The starting design was an 83-residue minibinder that rested two helices and their long connecting loop against its target, an HTH arsR-type domain-containing protein.

Target sequence: MLEALFGNSTIEKILFTLLVYGEGYALGIAKTFNAPVNRIQQQLRRLENGGIVASRLIGKVRIYSLNPRYPFLKELQAFLTKAYEFIPEKEKEAYYRKRTRPRRAGKPL

Starting binder: SEADVDLTGLSEDEKTIVLGLAAMAKIRAALRAQGWTPDEPDPPEPKTNPLGLTWEEEDRMARLIMAYIWGTPEEAEAARRAQ

Co-folded model of the target and the binder:
């Protein structure tokens, strides 16, 4: 879908993953797409340096999300949500529907 | 002088596309400012994440963390037992 802008699908895959799942980590994203983890990690770092994604460190693992303070977050999310409608159903099934929908932390009431 | 995007007369779907493409162009510019190109070679493959875990260790720890963030207490306990 976004290959015309980025010349390959790596950025698209990261952005849709963070849109759909809310959060992700480098190896989890790499395994979903059968991509080298160092490629995913490098782009996540650049997206974070550019303010598009944010991360937090939990133990020795860095967890990424779309940055709530990114100035164009609403425009980005609206565009990605619209673009997601045009992803083929086979691709959605393979990459973006492997887990049940995200839930809040598991503390009841 | 330079073309600003004029949204007058656009539908809501058209506004979403135009503003979204502008946001994507800004993301592309931010990546290029850090040396990204569409066809760049992959960086060297380290055997560990930046904090010293093997990638397999990161995966296992991250699944536990994600179960605590997104899961019920029962799901988090199940993830712990499965490791």
């Amino acid at each position: 879908m976004l290959e015309a802008l980025f010349g390959n699908s790596t950025i698209e895959k990261i952005l849709f993953t963070l849109l759909v799942y809310g959060e992700g980590y480098a190896l989890g994203i790499a395994k979903t797409f059968n991509a080298p983890v160092n490629r995913i990690q490098q782009q996540l770092r650049r997206l974070e340096n550019g303010g598009i994604v944010a991360s937090r460190l939990i133990g020795k693992v860095r967890i990424y999300s779309l940055n709530p303070r990114y100035p164009f977050l609403k425009e980005l999310q609206a565009f990605l949500t619209k673009a997601y409608e045009f992803i083929p159903e086979k691709e959605k099934e393979a990459y973006y529907r492997k887990r049940t929908r995200p839930r809040r932390a598991g503390k009841p009431l | 002088s330079e073309a600003d995007v004029d949204l007058t007369g656009l539908s809501e779907d058209e506004k979403t596309i135009v503003l979204g493409l502008a946001a994507m162009a800004k993301i592309r510019a931010a990546l290029r400012a850090q040396g990204w190109t569409p066809d760049e070679p992959d960086p060297p493959e380290p055997k560990t994440n930046p904090l010293g875990l093997t990638w397999e260790e990161e995966d296992r720890m991250a699944r536990l963390i994600m179960a605590y963030i997104w899961g019920t207490p029962e799901e988090a306990e199940a993830a712990r037992r499965a490791q």

The binder's first helix covered a hydrophobic patch around target F6 and F79, its loop ran past target N38, R39 and R46, and its second helix lay over target Y25. All structures and binding effects here come from computation, not experiment. Each round altered the best design so far, called the reference.

Round 1 tried R28E+N49F+I69V. In the first helix, R28 had touched target F6 and hydrogen-bonded to the L5 backbone. Loop residue N49 had bonded to target K60's backbone, while second-helix I69 only grazed the target. Predicted binding was about the same, so the reference stayed. Both bonds disappeared, but E28 still touched F6, and F49 met target Q41, perhaps compensating.

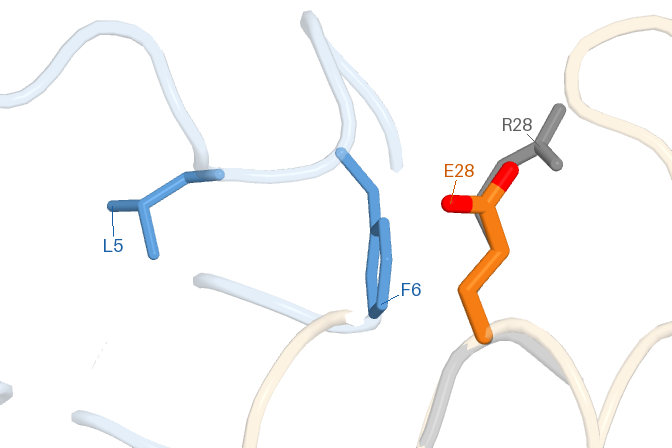
R28E beside target L5 and F6, with the old side chain gray, the new one orange and target residues blue. In every panel, a dashed line is a polar contact in that particular model; the text counts only contacts that most of the models share.

Round 2 made K26Y+L51E+E75D. First-helix K26 had rested on target F72, loop residue L51 on target L57 and K60, and third-helix E75 had paired with target R103. Predicted binding hardly moved. Y26 added target Y70 and E51 paired with target R62, but D75 lost its partner, so gains and losses may have cancelled.

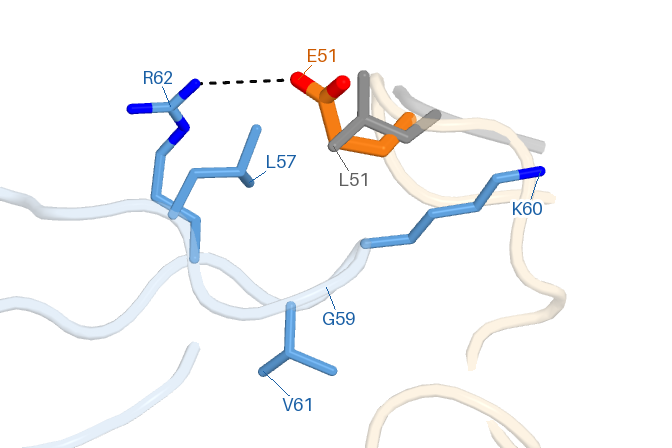
L51E among target L57, K60 and R62.

In round 3 came G20L+Q34E+P44L. On the first helix, G20 had skimmed target E75 and F79, and Q34 had hydrogen-bonded to target N49 and the R46 backbone. In the loop, P44's backbone had bonded to target N38. Predicted binding was much weaker, and the binder could not be placed reliably. Crowding at position 20 or loss of glutamine's hydrogen-bond donor could be responsible.

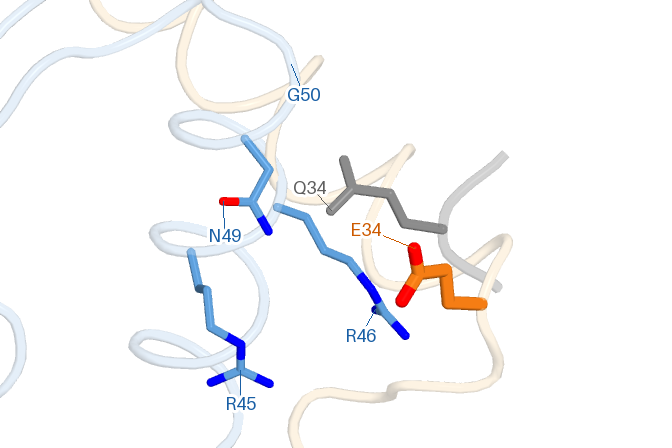
Q34E overlaid on the reference pose, near target R46 and N49.

Round 4 combined Q34I+P38L+E58L. Besides Q34's bonds, this involved loop residue P38, which had touched target G7 and N8, and second-helix E58, which had contacted target Y25, L27 and V61. The result was far weaker predicted binding, with no dependable pose. Hydrophobic side chains cannot make the hydrogen bonds of Q34 and E58, a plausible cost.

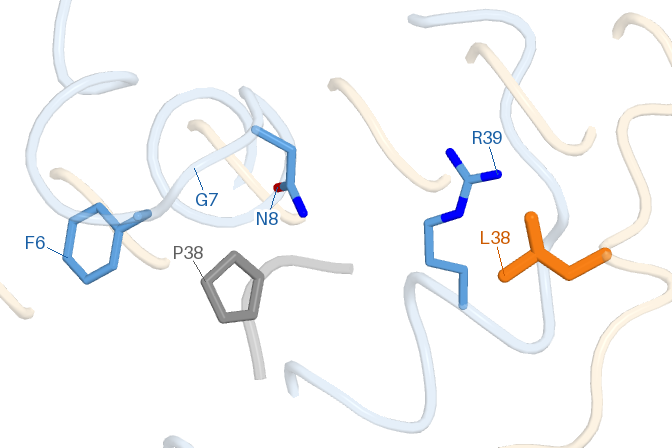
P38L overlaid on the reference pose, beside target G7 and N8.

Round 5 tested I27A+R28K+E40D. First-helix I27 had nestled against target F6, I52 and L76, R28 against target L5 and F6, and loop residue E40 had bonded to target Q43 and R46. Predicted binding weakened. K28 preserved arginine's contacts, but A27 lost F6 and L76, and D40 lost Q43. The smaller alanine probably left the hydrophobic patch underfilled.

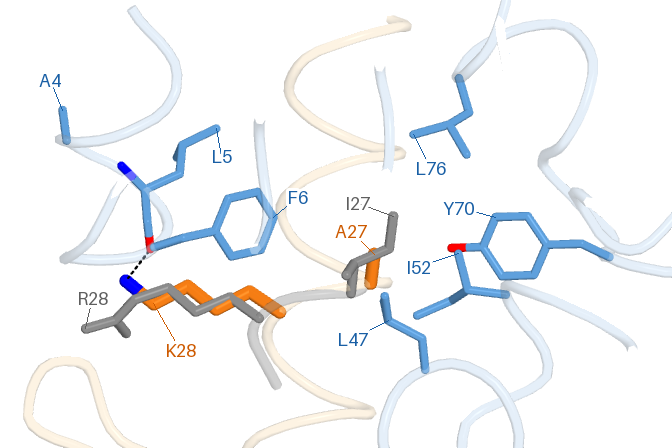
I27A and R28K with target L5, F6, I52 and L76.

Round 6 introduced R28M+L51E+I69R. R28 had contacted target L5 and F6, L51 had lain on target L57 and K60, and I69 had hovered near target E23. Predicted binding was stronger, and all three changes entered the reference. M28 stayed on F6, while E51 and R69 formed salt bridges with target R62 and E23, respectively. Since round 2 included L51E without a gain, R69 is an appealing explanation, though it was never isolated.

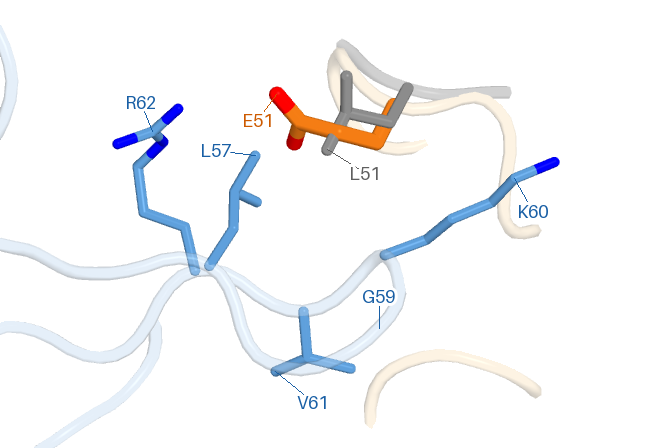
L51E alongside target L57, K60 and R62.

Next, round 7 applied L31F+D42S+E51D. First-helix L31 had touched target I11, R46 and L47, while in the loop D42 and E51 had paired with target R39 and R62. Binding was predicted to be weaker. F31 added target Q43, S42 made only a hydrogen bond to R39, and D51 kept its salt bridge but left target L57 and K60. The shorter loop side chains may have loosened the hold.

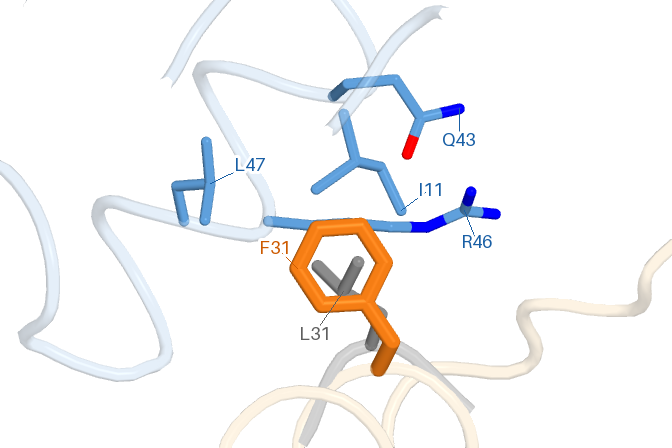
L31F amid target I11, Q43, R46 and L47.

Round 8 brought A23V+D59S+A62S. First-helix A23 had scarcely reached target Y70, F72 and L76. On the second helix, D59 had engaged target Y25, L27 and K31, and A62 had touched Y25. Predicted binding held level. V23 settled against all three neighbours, possibly offsetting S59, which kept only a hydrogen bond to K31.

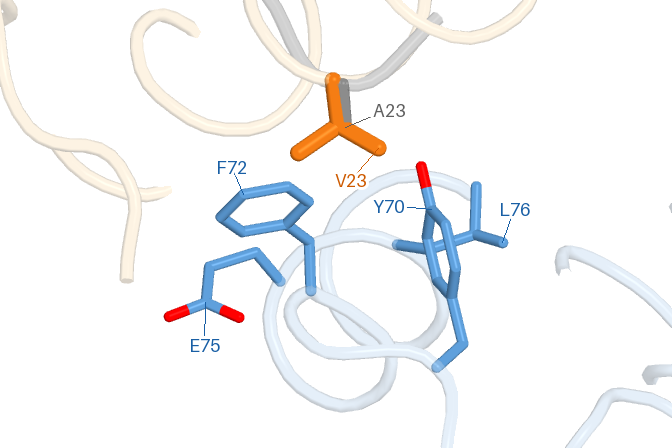
A23V facing target Y70, F72 and L76.

Round 9 was P43Y+E56N+R63E. Loop residue P43 had sat on target N38 and Q42, while second-helix E56 brushed target L27 and R63 lay near target K31. Predicted binding became much weaker, although Y43 hydrogen-bonded to Q42 and the like-charge pairing with K31 was gone. The contacts don't explain this, but proline's rigidity may help shape the loop.

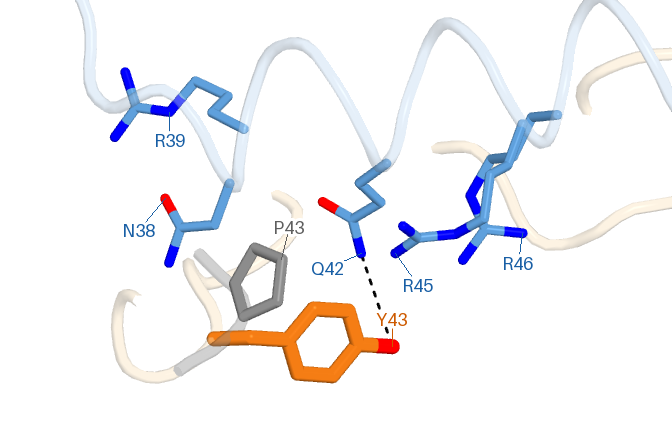
P43Y next to target N38 and Q42.

Round 10 tried E2L+T16I+E51L. Near the binder's N-terminus, E2 had lacked a lasting contact, whereas first-helix T16 had touched target A78 and E51 had paired with target R62. Little changed in predicted binding. Binder L2 reached target F72 and E75, I16 stayed on A78, and L51 gave up the salt bridge, suggesting that bridge was dispensable.

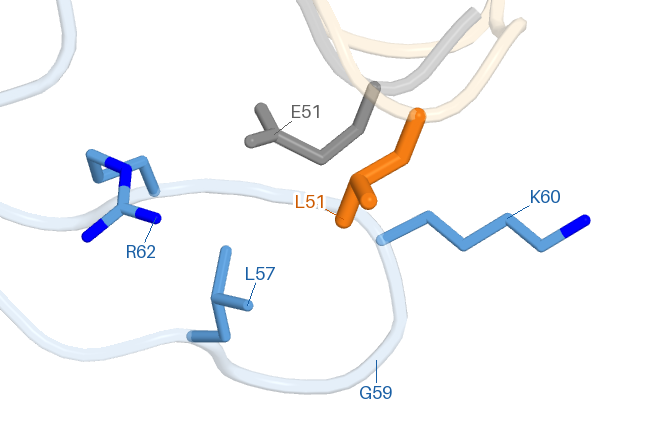
E51L near target L57, K60 and R62.

For round 11, the changes were L21M+Q34W+E40G. First-helix L21 had leaned on target F79, Q34 had bonded to target R46 and N49, and E40 to target Q43 and R46. Predicted binding was far weaker, and no trustworthy pose emerged. Bulky tryptophan and glycine, which has no side chain, probably dismantled the polar network around R46.

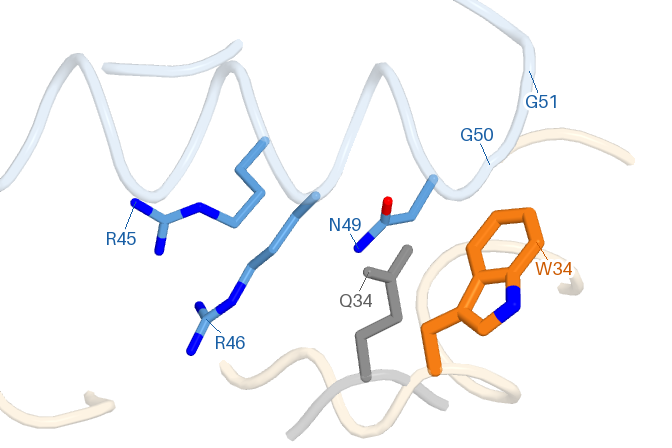
Q34W overlaid on the reference pose, by target R46 and N49.

Round 12 made S1Y+L21K+Q34R. Terminal S1 had had no regular partner, L21 had covered target F79, and Q34 had held target R46 and N49. Much weaker predicted binding followed. Y1 found target F72 and K21 still touched F79, but R34 lost glutamine's bonds. Positive charges beside R46 and the hydrophobic patch may both have hurt.

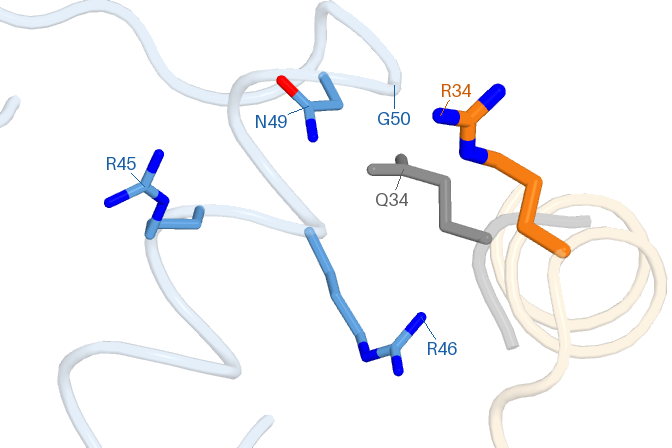
Q34R with target R45, R46 and N49.

Round 13 combined P43R+E51I+E75D. P43 had contacted target N38 and Q42, E51 had paired with target R62, and binder E75 had grazed target P102. Predicted binding weakened sharply. R43 made backbone bonds to N38 and Q42, while I51 lost the salt bridge. Because round 10 tolerated that loss, replacing the proline is the likelier cause.

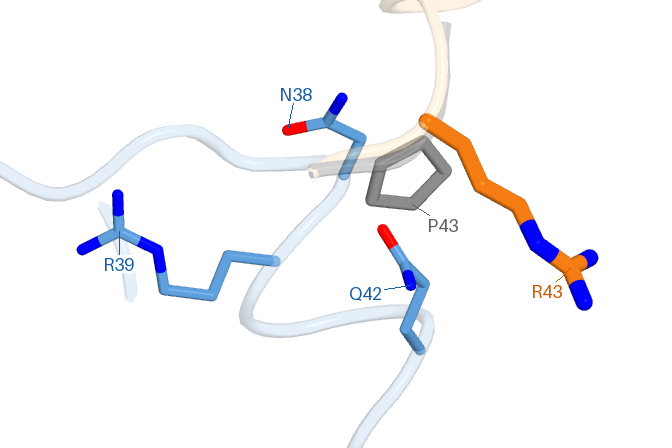
P43R beside target N38, R39 and Q42.

Round 14 tested D42N+E51R+R63Y. D42 and E51 had formed salt bridges with target R39 and R62, and R63 had sat near target K31. This variant's predicted binding was weaker. N42 only hydrogen-bonded to R39, R51 placed a positive charge beside R62, and Y63 found no partner. The loop probably matched this basic surface less well.

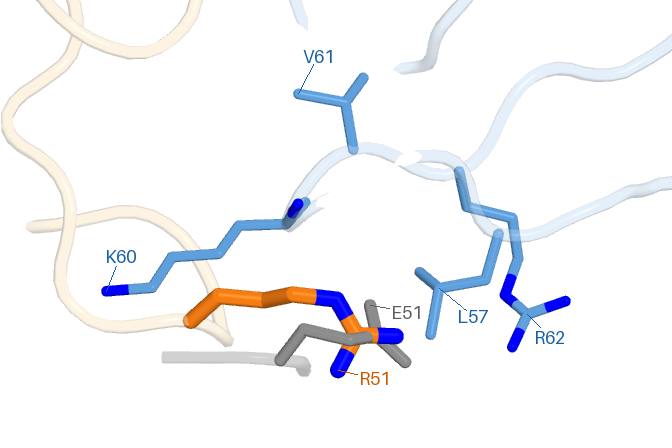
E51R among target L57, K60 and R62.

In round 15 came T16E+E40A+P43H. T16 had touched target A78, E40 had bonded to target Q43 and R46, and P43 had rested on target N38 and Q42. Predicted binding was far weaker, leaving the binder's placement uncertain. Losing both a salt bridge and the proline may have unsettled the loop.

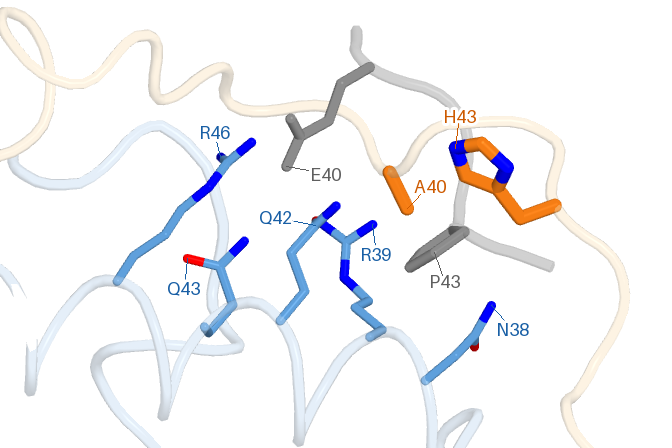
P43H and E40A overlaid on the reference pose, near target N38, Q42, Q43 and R46.

Round 16 applied K26H+E40D+E51Q. K26 had touched target F72, E40 target Q43 and R46, and E51 target L57, K60 and R62. Predicted binding was essentially unchanged. H26 hydrogen-bonded to target Y70, and Q51 lost the R62 bridge. D40 kept both partners this time, suggesting that either acid can serve there.

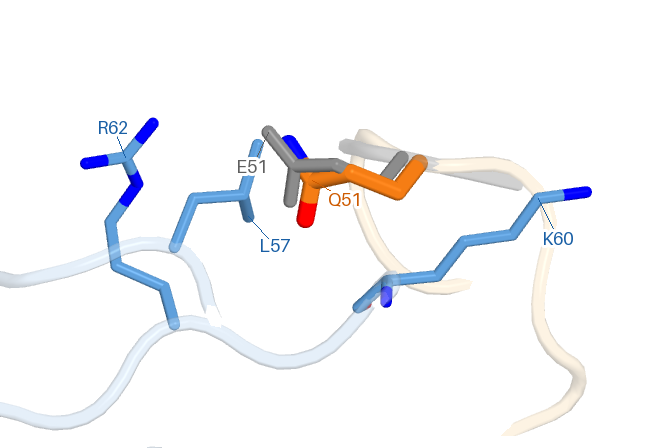
E51Q against target L57, K60 and R62.

Round 17 introduced T16I+K26N+P46R. T16 had touched target A78, K26 target F72, and loop residue P46 had only brushed target N38. Predicted binding grew stronger, making this the reference. I16 stayed on A78, N26 added a hydrogen bond to target Y70, and the backbone of binder R46 bonded to N38 as P43's let go. Similar contacts at 16 and 26 had appeared in neutral rounds, which hints at P46R without isolating it.

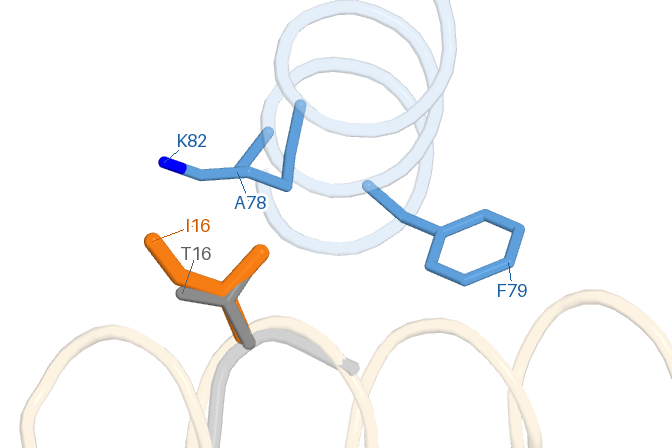
T16I near target A78, F79 and K82.

That design was the best overall, carrying R28M+L51E+I69R and T16I+K26N+P46R, with much stronger predicted binding than the start.

Final binder: SEADVDLTGLSEDEKIIVLGLAAMANIMAALRAQGWTPDEPDPPERKTNPEGLTWEEEDRMARLIMAYRWGTPEEAEAARRAQ

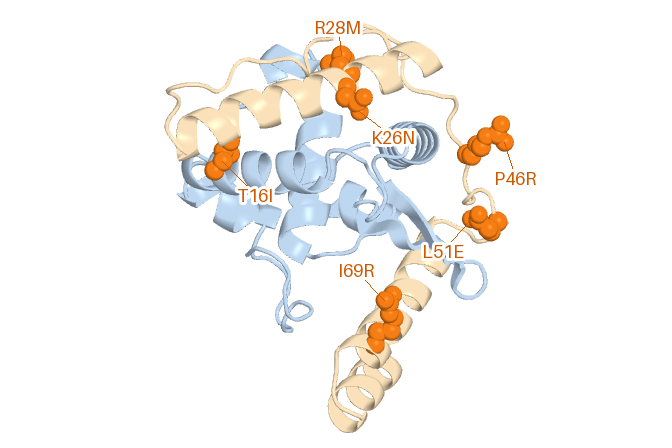
The final complex, with the target pale blue, the binder pale orange and side chains that differ from the start as orange spheres.

For this target, the predictions favor hydrophobic side chains at binder positions 21, 24, 27 and 31, covering the patch that includes target F6, L47, I52 and F79. They also favor glutamine at 34, proline at 43, and acids at 40 and 42 facing target R46 and R39. The second helix does well lying over target Y25, with arginine at 69 reaching target E23, and the best design added hydrogen bonds from binder positions 26 and 46 to target Y70 and N38. Positions 26, 28 and 51 accepted varied chemistry.

Because changes came in groups, these preferences are inferences. The predictions argue against shrinking binder I27, removing the acids at 40 and 42, or placing a positive charge beside target R62. Above all, they favor leaving binder Q34 and P43 alone, since every variant replacing either had much weaker predicted binding.